# Side-chain swaps in a minibinder against an Actinomadura DUF3291 protein

A phenylalanine marks the near end of an arginine-rich helical stretch in our target, a DUF3291 domain-containing protein from Actinomadura. That stretch, with nearby strands and a short loop, forms the site for a 68-residue minibinder. Every structure and outcome here is computed, and none comes from a binding experiment.

Target sequence: MTRFVRFWKDGGGAAGDGPVHVSMNDYLVHRFRDVPRVARAGLRFRRAWPETEGALGLWLATAGDGRRQISVSVWREPADLKLFVHSPSHRQVVRDFRDAGALITTAWTAERLDRRLIWGQAVERLTGALPEARHH

Starting binder: MTKKEIDLKFDDLLIDVFTAAIFVSPKFDEHKEKALKHIEKHGFPPFLTEYVYFLERVYKGRKRAARQ

This is the structural model for those sequences.
Amino acid sequence: MTRFVRFWKDGGGAAGDGPVHVSMNDYLVHRFRDVPRVARAGLRFRRAWPETEGALGLWLATAGDGRRQISVSVWREPADLKLFVHSPSHRQVVRDFRDAGALITTAWTAERLDRRLIWGQAVERLTGALPEARHH
Amino acid sequence: MTKKEIDLKFDDLLIDVFTAAIFVSPKFDEHKEKALKHIEKHGFPPFLTEYVYFLERVYKGRKRAARQ
């Protein structure tokens, strides 16, 4: 059984009771020496989360020997995620880290903004309980 | 200390623990205690304490591997 440690950050947006868009990055850092700077990059986004357009919440997590770095971001709608992914700050992180690890990206719709529900859905996908979560 | 400063200091303390664990620092216990004190002083959720103890397990695993 994979053991995760995780923490949540609220985004600035007001959520209704309806569906939300969820994006998960499951990143395995190649070298231990790179782990702290990857974790710091995640914390910089976490700090900015209340000011990130369309962001409703963020789970940051790690597992195993610390090289597995996971983000689960929750968005009002898919277009908000698209704007974030194309932002200069996100593009810089991609440039800085594209060769430092292996990334698996997964996205889905959750029926509501419920951080416990969404974390359960993420765990199912991280452990391979649902076939679609493992696209390899 | 403002709420923003408390959050910023937590982020820095967590990274210090992470770094000390990964590089097997002889000061790991100092970094761990600083992070735990900050968490307790400001009433952070209990899962952040669990995160620090996870990093202690990472530290111990890497320390053992480094002796081999």
């Amino acid at each position: 059984m994979t053991r995760f440690v995780r923490f949540w950050k609220d985004g600035g947006g007001a959520a209704g009771d309806g569906p939300v868009h969820v994006s998960m990055n499951d990143y395995l850092v190649h070298r231990f020496r790179d782990v702290p700077r990857v974790a710091r990059a995640g914390l910089r986004f976490r700090r900015a989360w209340p000011e990130t357009e369309g962001a409703l919440g963020l789970w940051l997590a790690t597992a195993g020997d610390g090289r597995r770095q996971i983000s689960v971001s929750v968005w009002r709608e898919p277009a908000d995620l698209k704007l974030f992914v194309h932002s200069p700050s996100h593009r810089q992180v991609v440039r800085d880290f594209r060769d430092a690890g292996a990334l698996i990206t997964t996205a889905w719709t959750a029926e509501r903004l419920d951080r416990r529900l969404i974390w359960g859905q993420a765990v199912e996908r991280l452990t391979g309980a649902l076939p679609e979560a493992r696209h390899h | 200390m403002t709420k923003k400063e408390i959050d910023l200091k937590f982020d820095d303390l967590l990274i210090d623990v992470f770094t000390a664990a990964i590089f097997v620092s002889p000061k790991f216990d100092e970094h761990k205690e600083k992070a735990l004190k900050h968490i307790e002083k400001h009433g952070f959720p209990p899962f952040l304490t669990e995160y620090v103890y996870f990093l202690e397990r990472v530290y111990k695993g890497r320390k053992r591997a480094a002796r081999q």

The binder's first helix lies along the target's helical stretch, from Phe32 to Arg47. Its third helix covers the target's strands around Val5, Phe7 and Thr62 and reaches the loop from Ala63 to Gly66. Each step modifies the running best and is compared with it.

## Step 1: Glu50Val and Arg62Glu

Together, Glu50Val and Arg62Glu underperform the start by a wide margin in silico. In the binder's third helix, Glu50 grazes target Val5, while Arg62 rests against target Phe32. The variant cannot be placed reliably, and neither swap can be singled out as the cause. The start remains the running best.

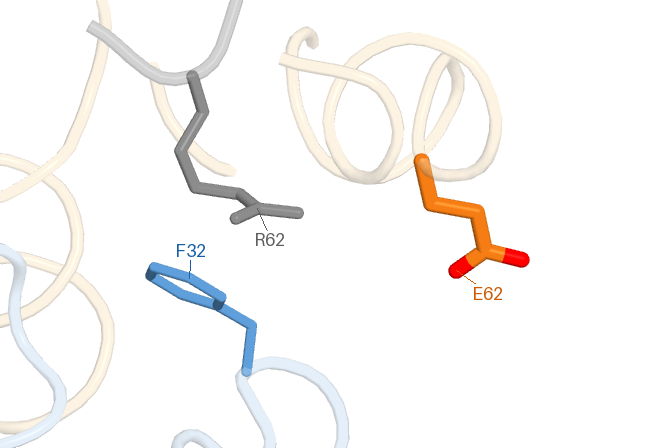
Arg62Glu is overlaid on the earlier pose, with the old side chain gray, the new one orange and target Phe32 blue. Only one of the repeated predictions is pictured each time, with dashes for its possible hydrogen bonds; the text follows the consensus of the predictions, so the two can differ.

## Step 2: Asp11Ser

Asp11Ser is predicted to be strongly deleterious. From the first helix, Asp11 touches target Leu43 and forms salt bridges with Arg46 and Arg47. With neutral serine, no dependable pose emerges, suggesting that the starting design relies on this charge pairing. The swap is set aside.

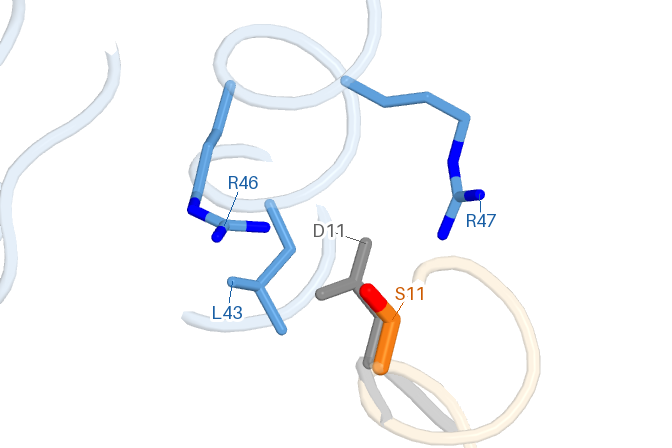
Asp11Ser is overlaid on the earlier pose beside target Leu43, Arg46 and Arg47.

## Step 3: Thr19Val

Thr19Val underperforms in silico and is dropped. Replacing a hydroxyl with a methyl turns this first-helix residue's glancing contact with target Pro36 into a fuller one. Elsewhere, binder Tyr51 trades packing against target Thr62 for a hydrogen bond, and binder Phe54 loses target Gly64. These mixed changes do not clearly explain the result.

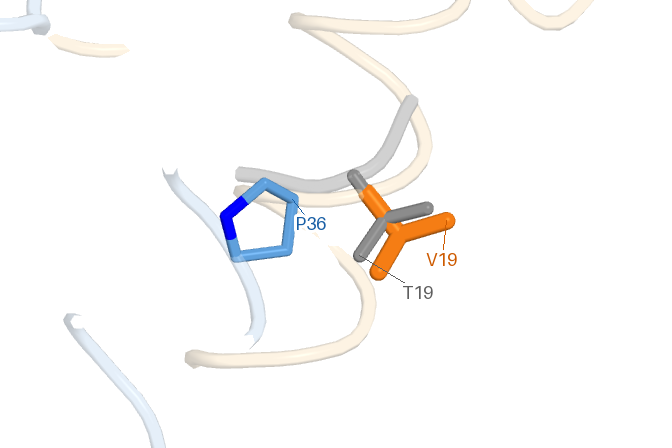
Thr19Val is shown beside target Pro36.

## Step 4: Asp11Ile

Asp11Ile is expected to reduce affinity sharply. Isoleucine could in principle suit target Leu43, but it cannot replace the aspartate's salt bridges to Arg46 and Arg47. The binder's placement becomes uncertain, plausibly for that reason, and the start stands.

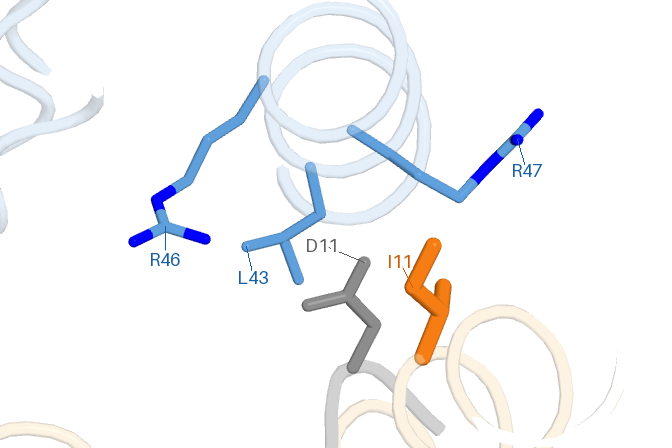
Asp11Ile appears with target Leu43, Arg46 and Arg47.

## Step 5: Asp7Leu and Glu50Asn

The pairing of Asp7Leu with Glu50Asn is predicted to be highly deleterious. Binder Asp7, in the first helix, only brushes target Lys9 and Arg47, as Glu50 does target Val5. The variant has no convincing pose and is discarded. Removing acidic groups near a positively charged surface may be costly, though the swaps cannot be separated.

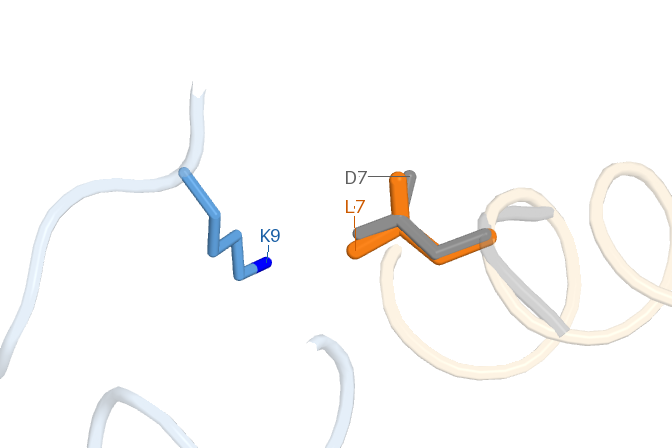
Asp7Leu is overlaid on the earlier pose near target Lys9.

## Step 6: Pro45Asp

Pro45Asp outperforms the start in silico. The proline, in a binder loop, has no lasting contact with the target, whereas aspartate forms a salt bridge with target Arg115. Binder Tyr51 also gains contact with target Arg6. The added charge pair probably anchors a previously idle position, and this variant becomes the running best.

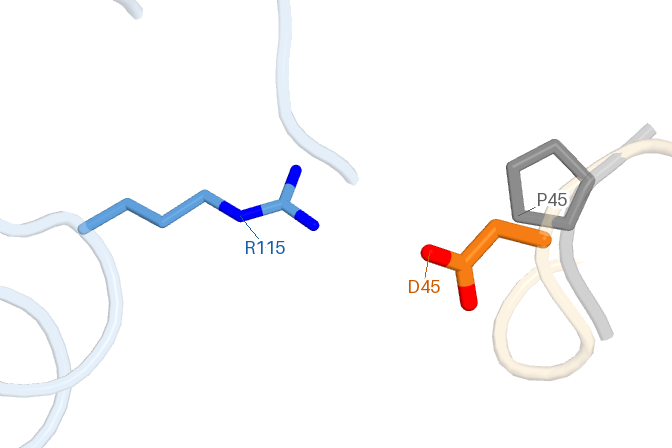
Pro45Asp is shown with target Arg115.

## Step 7: Phe54Lys

A large drop in affinity is expected from Phe54Lys. This third-helix ring lies across target Val5, Thr62 and the loop residues Ala63, Gly64 and Gly66. Such small residues leave backbone accessible to a flat ring, which a flexible, charged lysine probably covers poorly. The pose becomes unreliable, and Phe54 stays.

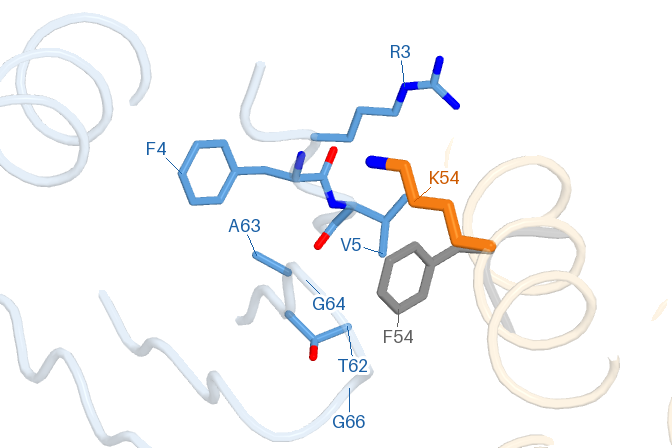
Phe54Lys is overlaid on the earlier pose among target Arg3, Phe4, Val5, Thr62, Ala63, Gly64 and Gly66.

## Step 8: Arg62Val

Arg62Val greatly underperforms the running best in silico and is not kept. Valine fails to maintain the arginine's contact with target Phe32, and the binder shifts. Its Asp11, Leu14 and Ile15 lose their packing against target Leu43, Phe7 and Ala39, respectively. Arg62 may therefore help position the whole binder.

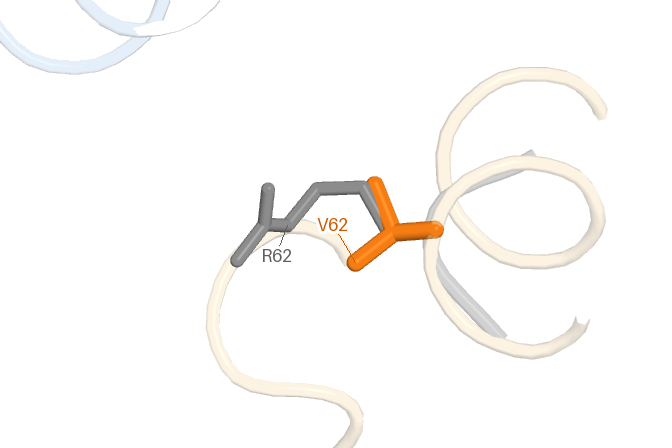
Arg62Val is shown with the old binder overlaid on the new pose and no target residue close enough to draw.

## Step 9: Asp11Ser

Asp11Ser, now made alongside Asp45, is predicted to be beneficial. Serine keeps the contact with target Leu43 while giving up the salt bridges to Arg46 and Arg47, so the contacts alone do not explain the gain.

Only Pro45Asp distinguishes this variant from the one in step 2. Perhaps the link to target Arg115 makes the older salt bridges dispensable. The running best now carries both swaps.

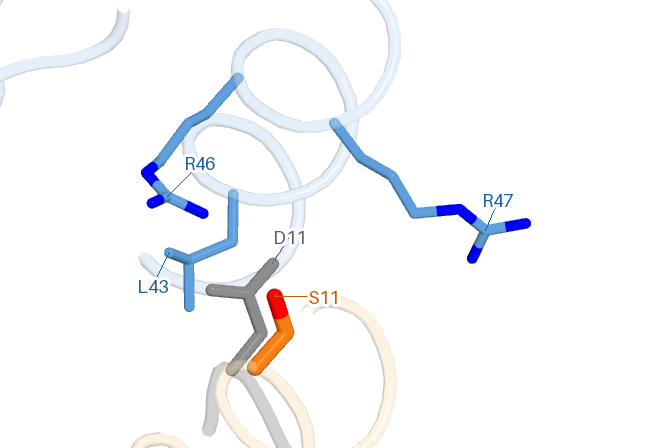
Asp11Ser is shown beside target Leu43, Arg46 and Arg47.

## Step 10: Arg62Leu

Arg62Leu is expected to reduce affinity substantially. Leucine might seem a natural partner for target Phe32, yet the variant finds no trustworthy pose. Arginine reaches farther and has a flat, charged tip that can interact favorably with an aromatic ring. Either feature could matter, and the arginine is retained.

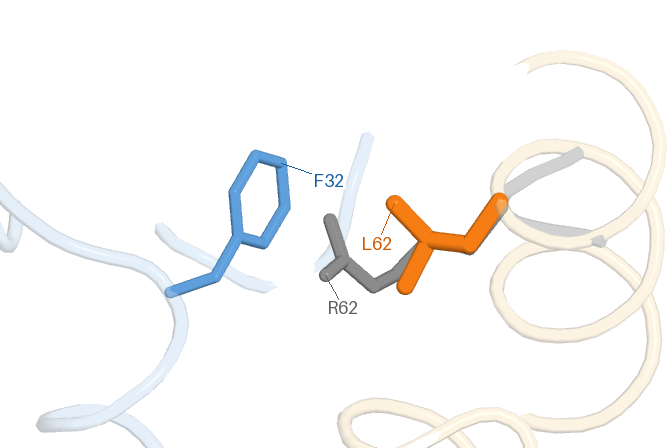
Arg62Leu is overlaid on the earlier pose next to target Phe32.

## Step 11: Phe10His

Phe10His is predicted to be very deleterious and is dropped. In the running best, this first-helix phenylalanine leans against target Arg46, a contact the smaller, more polar histidine does not sustain. Binder Phe47 gains contact with target Phe7, but binder Leu14 loses target Leu43, and the salt bridges from binder Asp7 and Asp45 to target Arg46 and Arg115 disappear. The phenyl ring may help hold Arg46 in place.

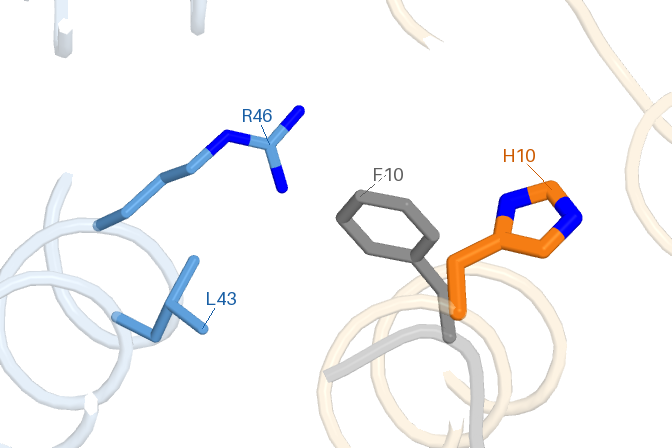
Phe10His appears with target Leu43 and Arg46.

## Step 12: Phe10Asp and Ser11Tyr

Combining Phe10Asp with Ser11Tyr gives a variant that markedly underperforms in silico. Asp10 loses the phenylalanine's contact with target Arg46. Tyr11 keeps target Leu43, adds Arg47 and hydrogen-bonds to Arg46.

Target Arg46 also switches its salt bridge from binder Asp7 to Asp45, while binder Leu14 loses target Phe7 and Leu43. The lost packing may outweigh the new contacts, and neither swap is kept.

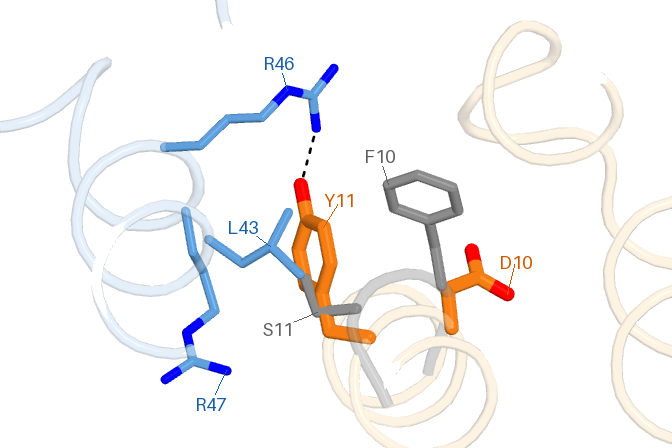
Ser11Tyr and Phe10Asp are shown with target Leu43, Arg46 and Arg47.

## Step 13: Arg62Pro

For Arg62Pro, the prediction is strongly deleterious. Proline removes the long side chain that meets target Phe32, and its lack of a backbone amide hydrogen may also disturb the third helix. No reliable placement results, so the running best is unchanged.

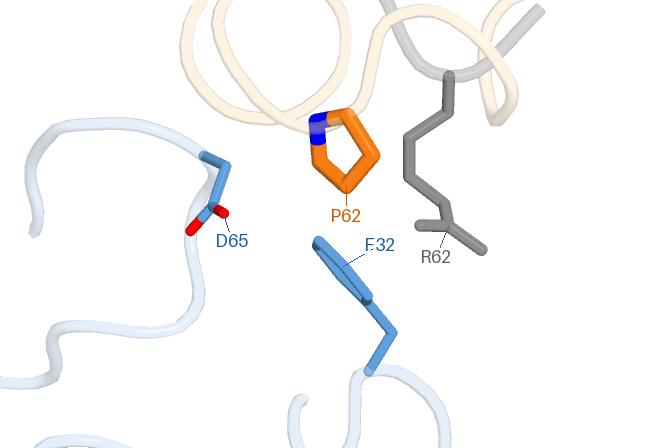
Arg62Pro is overlaid on the earlier pose near target Phe32 and Asp65.

## Step 14: Arg62Trp

Arg62Trp underperforms heavily in silico and is discarded. Tryptophan could offer target Phe32 a broad aromatic face, but the binder's position becomes uncertain. Bulk alone seems no substitute for arginine's combination of reach, flexibility and positive charge.

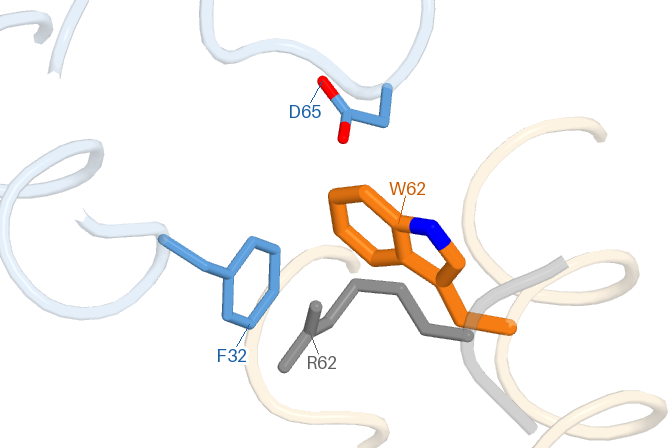
Arg62Trp is shown with target Phe32 and Asp65.

## Step 15: Asp7Trp and Ile15Pro

Asp7Trp and Ile15Pro together are expected to reduce affinity severely. In the running best, binder Asp7 forms salt bridges with target Lys9 and Arg46, and binder Ile15 nestles among target Ala39, Arg40 and Leu43. The variant lacks a credible pose and is dropped. The lost charge, a proline within the first helix, or both could be responsible.

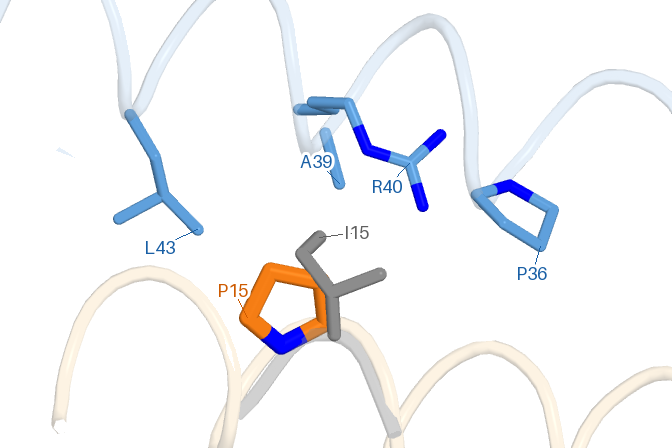
Ile15Pro is overlaid on the earlier pose beside target Pro36, Ala39, Arg40 and Leu43.

## Step 16: Phe54Thr

Phe54Thr is predicted to be sharply deleterious. Threonine is probably too small to span target Val5, Thr62 and the adjoining loop, and the complex is left poorly defined. Taken with the lysine result, this suggests that the patch favors a broad nonpolar side chain. Phe54 remains.

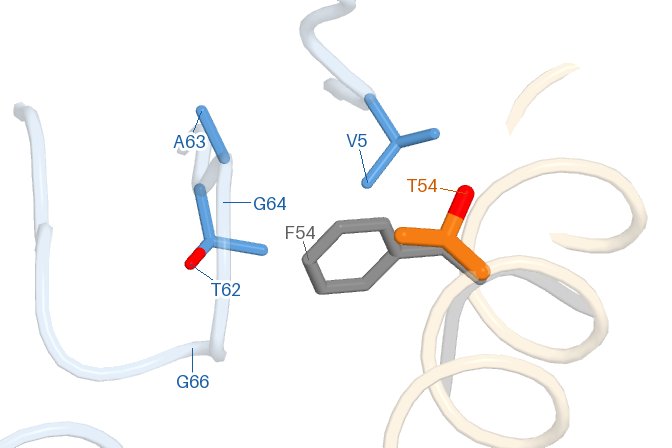
Phe54Thr is overlaid on the earlier pose with target Val5, Thr62, Ala63, Gly64 and Gly66.

## Step 17: Ser11Tyr

On its own, Ser11Tyr underperforms by a large margin in silico. Tyrosine retains serine's contact with target Leu43, reaches Arg46 and Arg47, and hydrogen-bonds to Arg46. However, binder Asp7 and Phe10 lose their interactions with that arginine, and binder Leu14 loses target Phe7. The large ring appears to gain contacts at its neighbors' expense, so serine stays.

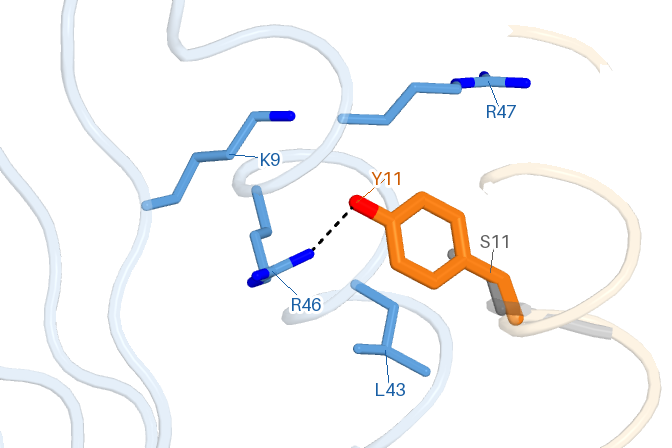
Ser11Tyr appears among target Lys9, Leu43, Arg46 and Arg47.

## Step 18: Asp7Glu and Phe18Val

Asp7Glu with Phe18Val is expected to enhance affinity. The longer Glu7 preserves the salt bridges to target Lys9 and Arg46. Farther along the first helix, Val18 meets target Pro36, whereas phenylalanine lay against Val35 and Ala39. Binder Ser11 gains a hydrogen bond to target Arg47, and binder Tyr51 loses target Arg6.

The helix may sit more comfortably, but neither swap can take the credit alone. Both are carried forward.

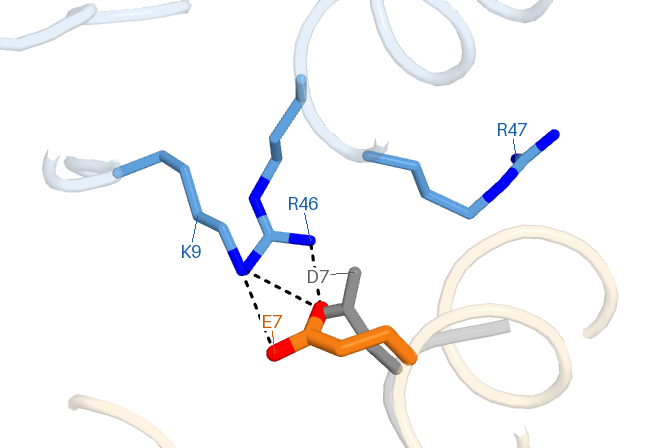
Asp7Glu is shown with target Lys9, Arg46 and Arg47.

## The resulting design: Asp7Glu, Asp11Ser, Phe18Val and Pro45Asp

The best design overall carries these four swaps. It far outperforms the start in silico, and its interface is predicted with confidence.

Final binder: MTKKEIELKFSDLLIDVVTAAIFVSPKFDEHKEKALKHIEKHGFDPFLTEYVYFLERVYKGRKRAARQ

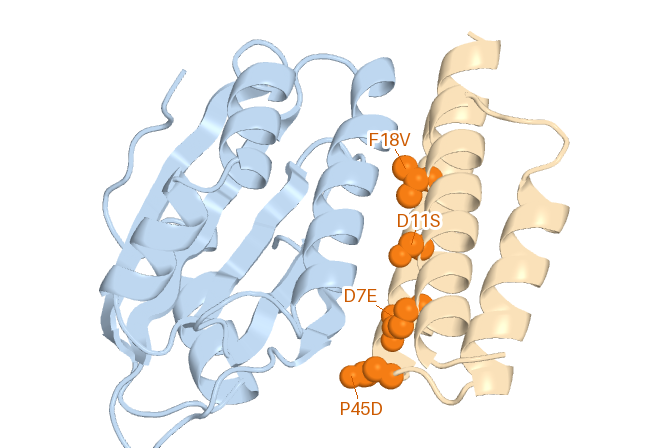
The whole final complex shows the target in pale blue and the binder in pale orange, with side chains that differ from the start as orange spheres.

## What this target wants from a binder

The predictions favor well-placed acidic side chains: binder position 7 facing target Lys9 and Arg46, and position 45 facing target Arg115. With Asp45 present, they prefer a small serine at binder position 11. Without it, aspartate does much better there than serine or isoleucine.

They also favor keeping binder Phe10 against target Arg46, binder Phe54 across the target's strand and loop patch, and binder Arg62 against target Phe32. Every tested replacement at these positions fares far worse.

Largely nonpolar contacts fill out the modelled interface. Binder Leu14, Ile15, Val18 and Ile22 line the target's helical stretch, while binder Phe47, Leu48 and Tyr51 cover its strands. None is varied alone, so their individual preferences remain uncertain.

The predictions argue against tyrosine at binder position 11, valine in place of Thr19 and, more tentatively, proline in the contacting helices. They favor new contacts that leave neighboring interactions intact, with each swap judged in the sequence that will carry it.